Interviewer: One glutamine in our target, glutamyl-tRNA synthetase from Mycoplasmatota, hydrogen-bonds to two loops of the starting nanobody.

The target sequence: MKIKFKSTIFQNDNENQIEFTAPVEVVNDGEFEILSFNEPSKNVANRIEISQQRINIFAGPTTIYLILDKNQTALNLFELMTPEGVGRELEFYTQVIDYKFENLKEYFFEYELFQKVNNDKLVMGNFKITLTIEN

The starting nanobody: QVQLVESGGGSVQAGGSLRLSCAASGVTKDIYRVGWFRQAPGKQREFVAAIKVSSRKTYYADSVKGRFTITRDNAKNTMYLQMDSLKPEDTAVYYCNALGVFDEFDIQDYWGQGTQVTVSS

Here is the predicted structure of the unmutated complex.
């Protein structure tokens, strides 16, 4: 069983694309369909949990939470180290712009990643992701 | 693989001015935000100012709004903080910061070494 991963990344008025195919393990656990695979160029473990209400993405040290409600944002915390070796948290927000799930084997979602700086939105990027599960 | 080098710190009397510079080198194309933070002795590091690379929109902490101006020279990959009407409470180590998003899963945070600003009354 294979997953085809496509991502279109729009940032700094530039568009980049990532595409790969990898072996995937698919498990159902409660409300989630869980997709586990390794990104082949960097050999980074990926886990994507998909339900009707949310998507959780774990890619190496990075976690992205998505709420499948276009009127909501999700808070994401990313822990970084200062030069002094003290941990700090960065707050990032995700807002789903669009999503479409077809036949439970094809998933499309688009989201915006942003920070809030003094009550102002600072957009970090826009991401369009397509996942296709193939036998 | 981004390096930040700060300069321009020093000592000044209250009401004076200083200009900080932060030169960025390395692979900078995926940096979306650059900015300044400061840390006084015994306090947490706090946000001062930021600029979004693509739009050049600026952001300021309330404590510095109207006195500090952040700018960026895209051709030189250099950011500046003009600090006017300086007060003793502005005394701190000032750190240049850059944030990059290299793909949806690769977010990286870069810091300079810090430069001391001292404002005497």
């Amino acid at each position: 069983m294979k997953i085809k991963f496509k991502s279109t990344i729009f940032q700094n008025d530039n568009e980049n694309q990532i595409e790969f195919t990898a072996p995937v393990e698919v498990v159902n656990d409660g409300e989630f369909e869980i997709l586990s695979f390794n990104e082949p160029s960097k050999n980074v473990a990926n886990r994507i949990e998909i339900s009707q209400q949310r998507i959780n993405i774990f890619a190496g040290p990075t976690t992205i939470y998505l709420i499948l409600d276009k009127n909501q944002t999700a808070l994401n915390l990313f822990e970084l180290m200062t030069p002094e070796g003290v941990g700090r948290e960065l707050e990032f927000y995700t807002q789903v712009i669009d999503y479409k799930f077809e036949n439970l084997k094809e998933y499309f979602f688009e989201y915006e990643l942003f920070q809030k700086v003094n009550n102002d939105k600072l957009v970090m990027g826009n991401f369009k992701i397509t996942l296709t599960i193939e036998n | 693989q981004v390096q930040l080098v700060e300069s321009g710190g020093g000592s000044v009397q209250a009401g004076g001015s200083l200009r900080l510079s932060c030169a960025a080198s390395g692979v900078t194309k995926d940096i979306y935000r650059v900015g300044w933070f400061r840390q006084a002795p015994g306090k947490q590091r706090e946000f001062v100012a930021a600029i979004k690379v693509s739009s050049r929109k600026t952001y300021y902490a309330d404590s510095v709004k109207g006195r500090f101006t952040i700018t960026r020279d895209n051709a030189k990959n250099t950011m500046y903080l003009q600090m006017d009407s300086l007060k003793p409470e502005d005394t701190a180590v000032y750190y240049c910061n850059a944030l990059g998003v290299f793909d949806e899963f690769d977010i990286q945070d870069y810091w300079g070494q810090g430069t001391q600003v001292t404002v005497s009354s």

Designer: That is target Gln11, which meets CDR1 and CDR3. Numbering is sequential along each chain, with no antibody scheme. All structures and binding outcomes here are computed rather than measured.

Interviewer: Is binding preserved in the Y32N/E104Q variant?

Designer: Preserved and greatly improved, the predictions say. In CDR1, Tyr32 hydrogen-bonds to target Gln115, whereas the smaller Asn32 bonds to target Gln11 and the Met124 backbone. In CDR3, Gln104 keeps glutamate's contacts with target Ser7 and Phe127 and adds Phe5. A neutral amide may suit those aromatic neighbours better, but either swap could drive the gain. This becomes the parent.

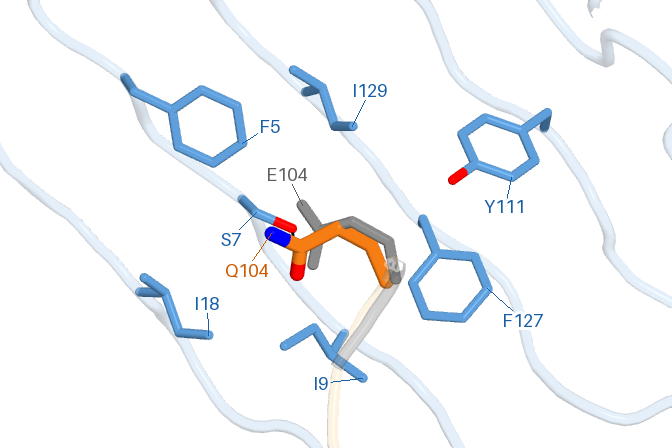
E104Q near target Phe5, Ser7 and Phe127, with the old side chain gray, the new orange and target residues blue. Dashes in these pictures mark polar contacts in a single prediction; some don't hold up in repeat predictions, and the text doesn't count them.

Interviewer: How does Q104H/I107A affect recognition of the target?

Designer: Predicted recognition suffers badly. His104 abandons target Ser7, Phe5 and Phe127 for Ile18 and Glu39. Further along CDR3, Ala107 retains target Phe78 but loses Phe92. Both swaps probably leave hydrophobic surface less well covered.

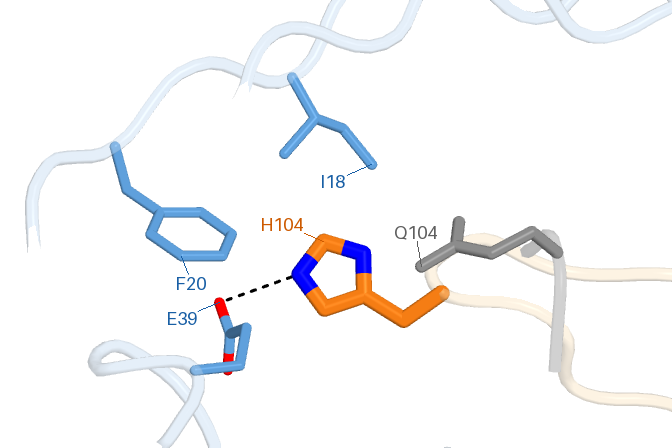
Q104H near target Ile18, Phe20 and Glu39, with the old binder laid onto the new pose.

Interviewer: Would replacing the parent with N32V/Y59L improve our hit?

Designer: No, it's a predicted setback. Val32 still touches target Gln11 and Met124, but its side chain cannot hydrogen-bond to them. In CDR2, Leu59 keeps tyrosine's packing against target Val117, Asp120 and Leu122 but loses the bond to the Lys121 backbone. Packing alone seems a poor substitute.

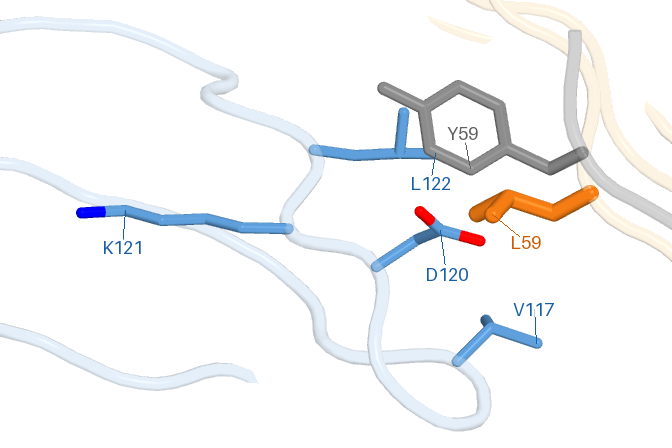
Y59L beside target Val117, Asp120, Lys121 and Leu122.

Interviewer: Does binding hold up with K29R/R33F?

Designer: No, modelled binding is reduced. CDR1 position 29 only grazes target Asn12 either way. Phe33 stays against target Leu122 but lacks arginine's hydrogen bond to Gln115. Binder Asn32 and Tyr59 each lose a hydrogen bond too, so the cost may be indirect.

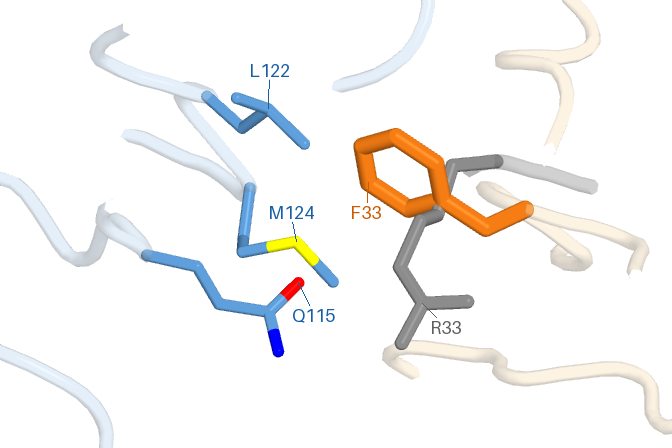
R33F beside target Gln115, Leu122 and Met124.

Interviewer: Help me understand what N97V/F105H does to recognition.

Designer: It is predicted to suffer greatly. In the parent's CDR3, Asn97 has no lasting target contact, while Phe105 nestles among target Phe5, Ile57, Ala59, Thr62 and Ile64. Polar histidine may suit that largely hydrophobic pocket poorly, but the variant cannot be placed reliably, so its contacts are unknown.

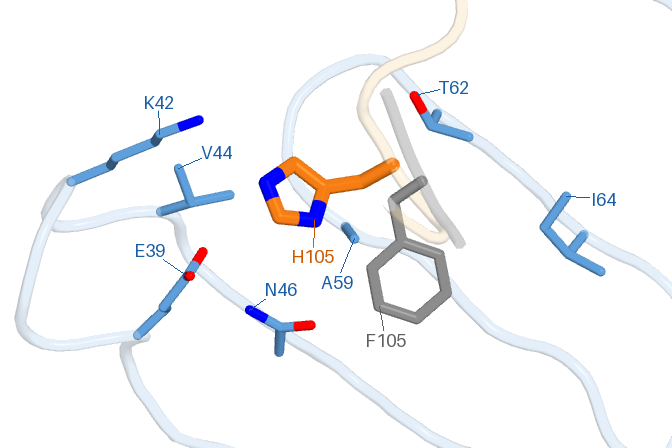
F105H with target Asn46, Ala59, Thr62 and Ile64.

Interviewer: Would Y59R/I107L be a step up from the parent?

Designer: No, a large computed setback. Arg59 retains only target Val117, and the binder's framework loses contacts with target Val117 and Asn118. Leu107 keeps target Phe78 and Phe92 and adds Leu113. The losses cluster around binder position 59, though the pairing leaves the cause uncertain.

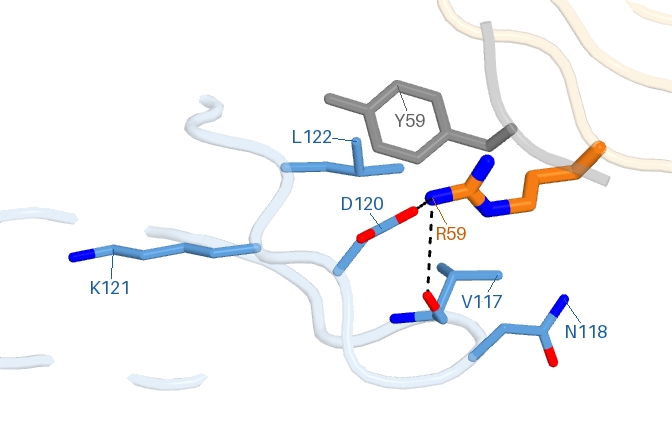
Y59R near target Val117, Asn118, Asp120 and Leu122.

Interviewer: Is binding preserved with F102T/Q104G?

Designer: No, it's expected to fall sharply. CDR3's Phe102 merely brushes target Gln11, and threonine makes no stable contact. Gly104 gives up the hydrogen bond to target Ser7 and the packing against Phe5 and Phe127. Glycine probably leaves a gap and may loosen the loop.

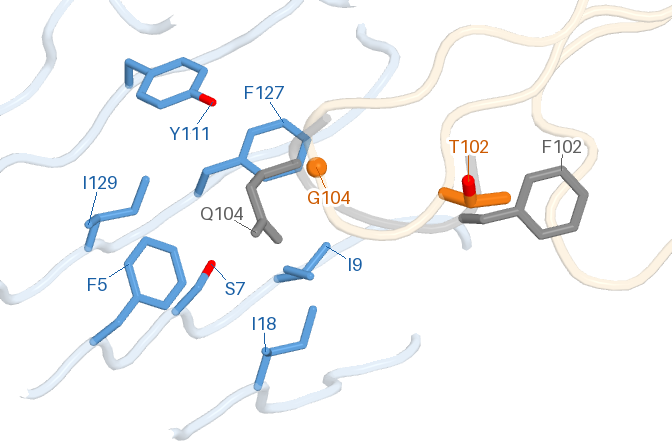
Q104G and F102T with target Phe5, Ser7, Ile9 and Phe127.

Interviewer: What happens to recognition with Y59A/F105W?

Designer: It suffers in the prediction. Binder Ala59 keeps tyrosine's packing partners but loses the bond to target Lys121. Trp105 stays in the pocket, adding target Ile129 and a hydrogen bond to Asn46. Those additions don't yield a better design, and tryptophan's own effect remains unclear.

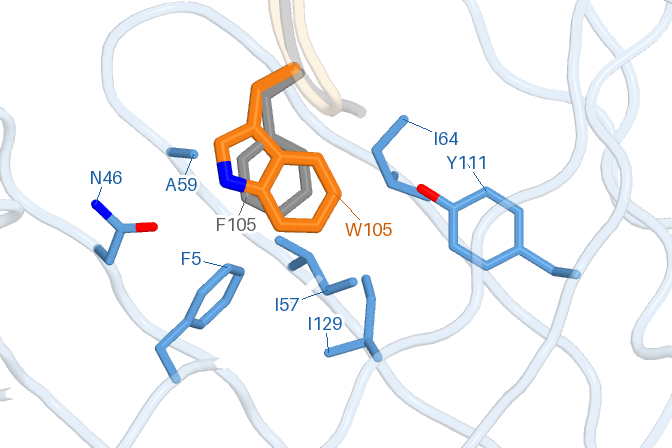
F105W among target Phe5, Asn46, Ile57 and Ile129.

Interviewer: Would moving to Y59I/V101Y improve our hit?

Designer: No, a major setback is predicted. Ile59 loses target Lys121 and Leu122. In CDR3, Tyr101 reaches target Asn16 but gives up valine's backbone bond to Gln11 and its packing against Met124. Binder Gln104 also loses target Phe127, suggesting the bulky ring displaces the loop.

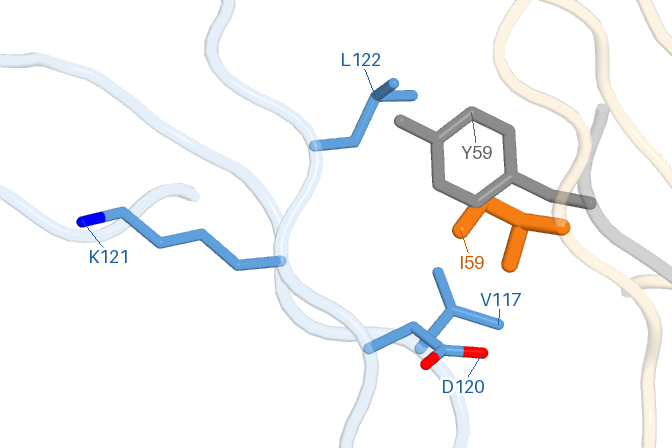
Y59I beside target Val117, Asp120, Lys121 and Leu122.

Interviewer: Does the R33Y/D109E variant preserve binding?

Designer: Predicted binding is preserved and improved. Tyr33 trades the bond to target Gln115 for one to the Val123 backbone, and lies along Leu122, Val123 and Met124. Its hydroxyl offers a bond that phenylalanine cannot. In CDR3, the longer Glu109 keeps aspartate's salt bridge to target Arg88 and adds packing against it. Either may help, and both carry forward into the new parent.

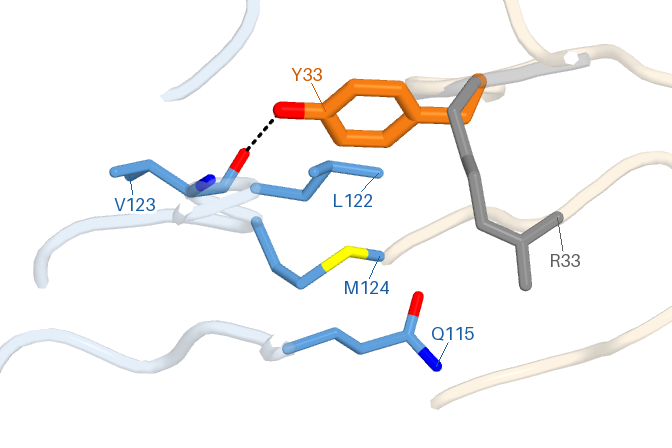
R33Y beside target Gln115, Leu122, Val123 and Met124.

Interviewer: How does recognition respond to Y33V/S54K?

Designer: Computed recognition looks essentially the same. Val33 keeps target Leu122 and Met124 but loses Val123. Binder Lys52 regains its own bond to that residue's backbone, perhaps compensating. In CDR2, Lys54 touches target Asn12 as serine does. The parent stays.

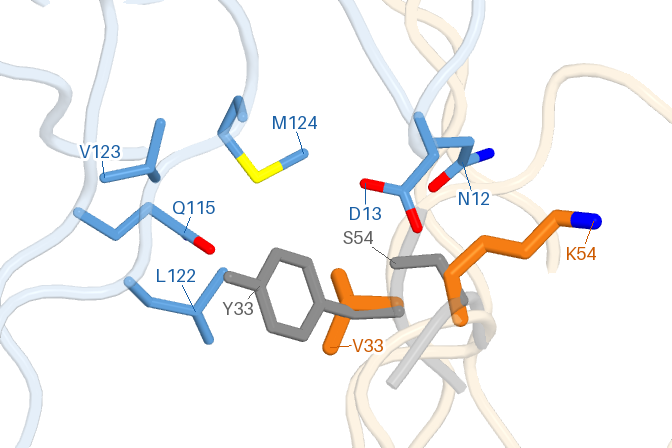
Y33V and S54K with target Asn12, Leu122, Val123 and Met124.

Interviewer: Would D30N/F105Y improve on the parent?

Designer: No, it's predicted to be a lateral change. In CDR1, Asn30 keeps the backbone bond to target Gln11 and adds another hydrogen bond to it. Tyr105 remains in the pocket, gaining packing against target Thr62 while losing Phe5 and Ile129. These trades may cancel, and neither swap is adopted here.

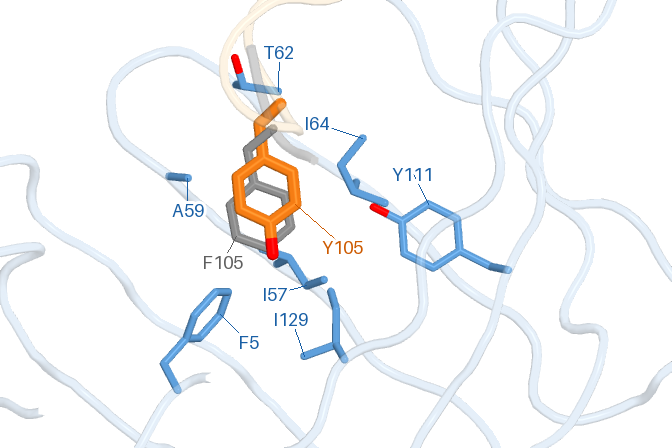
F105Y among target Phe5, Ile57, Thr62 and Ile64.

Interviewer: Is binding maintained in N32Y/D103T?

Designer: No, modelled binding drops steeply. Tyr32 leaves target Gln11 and bonds to the backbone of Leu122, Val123 and Met124, while binder Tyr33 loses its hold on the latter two. The neighbouring tyrosines appear to compete for one strand. In CDR3, Thr103 touches target Ile18 as aspartate does.

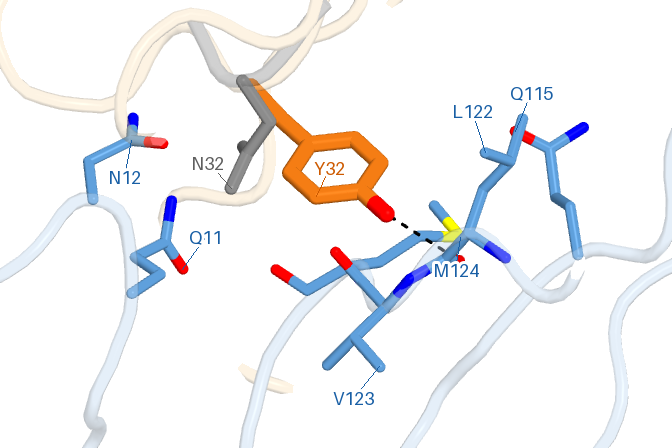
N32Y near target Gln11, Leu122, Val123 and Met124.

Interviewer: What is the effect of F105N/E109L on recognition?

Designer: Predicted recognition suffers severely, and no dependable binding arrangement emerges. Judging from the parent, Asn105 offers a small polar group to a hydrophobic pocket, and Leu109 cannot form the salt bridge with target Arg88. Either could be costly.

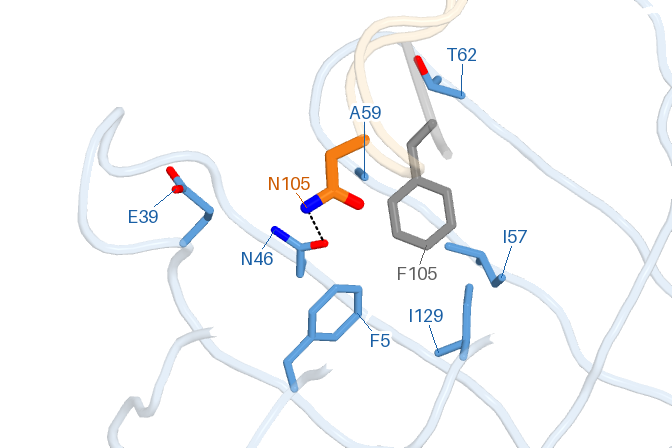
F105N with target Phe5, Ile57, Ala59 and Thr62.

Interviewer: Would exchanging the parent for V101L/F105Y improve our hit?

Designer: Yes, a predicted improvement. Leu101 keeps valine's contacts with target Gln11, Met124 and Phe127 and extends to Leu113. Tyr105 again trades target Phe5 and Ile129 for packing against Thr62, here losing the backbone bond to it. Since D30N/F105Y changes little, leucine's reach is the likelier cause, though no variant isolates it. Both swaps are kept.

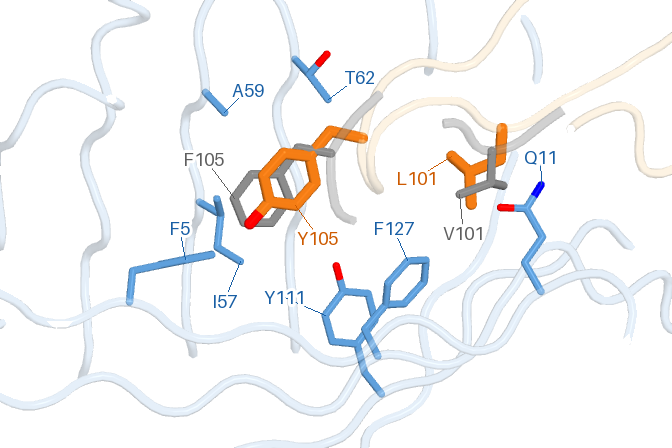
F105Y and V101L with target Gln11, Ile57, Thr62 and Phe127.

Interviewer: Which design comes out best overall?

Designer: The one carrying Y32N/R33Y/V101L/E104Q/F105Y/D109E. It is predicted to bind far better than the start, with a confidently modelled interface.

Its sequence: QVQLVESGGGSVQAGGSLRLSCAASGVTKDINYVGWFRQAPGKQREFVAAIKVSSRKTYYADSVKGRFTITRDNAKNTMYLQMDSLKPEDTAVYYCNALGLFDQYDIQEYWGQGTQVTVSS

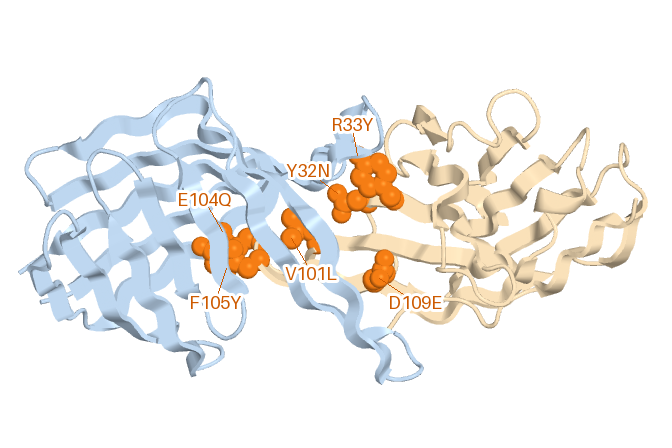
The whole final complex, with the target pale blue, the binder pale orange and side chains that differ from the start as orange spheres.

Interviewer: What does this target want from a binder?

Designer: The swaps come in pairs, so preferences at single positions are inferences. In CDR3, the predictions favor leucine at 101, reaching target Leu113 while holding Gln11, and glutamine at 104, bonding to target Ser7 amid hydrophobic neighbours. They favor phenylalanine or tyrosine at 105 for the pocket, an aliphatic side chain at 107 spanning target Phe78 and Phe92, and an acid at 109 facing target Arg88.

Outside CDR3, they favor asparagine at 32 to bridge target Gln11 and Met124, tyrosine or perhaps valine at 33 against target Leu122 and Met124, and tyrosine at 59 over target Asp120 and Leu122. Every variant replacing binder Tyr59 fares worse. The predictions also argue against adjacent tyrosines at 32 and 33, a bulky ring at 101, histidine or glycine at 104, and smaller polar side chains at 105.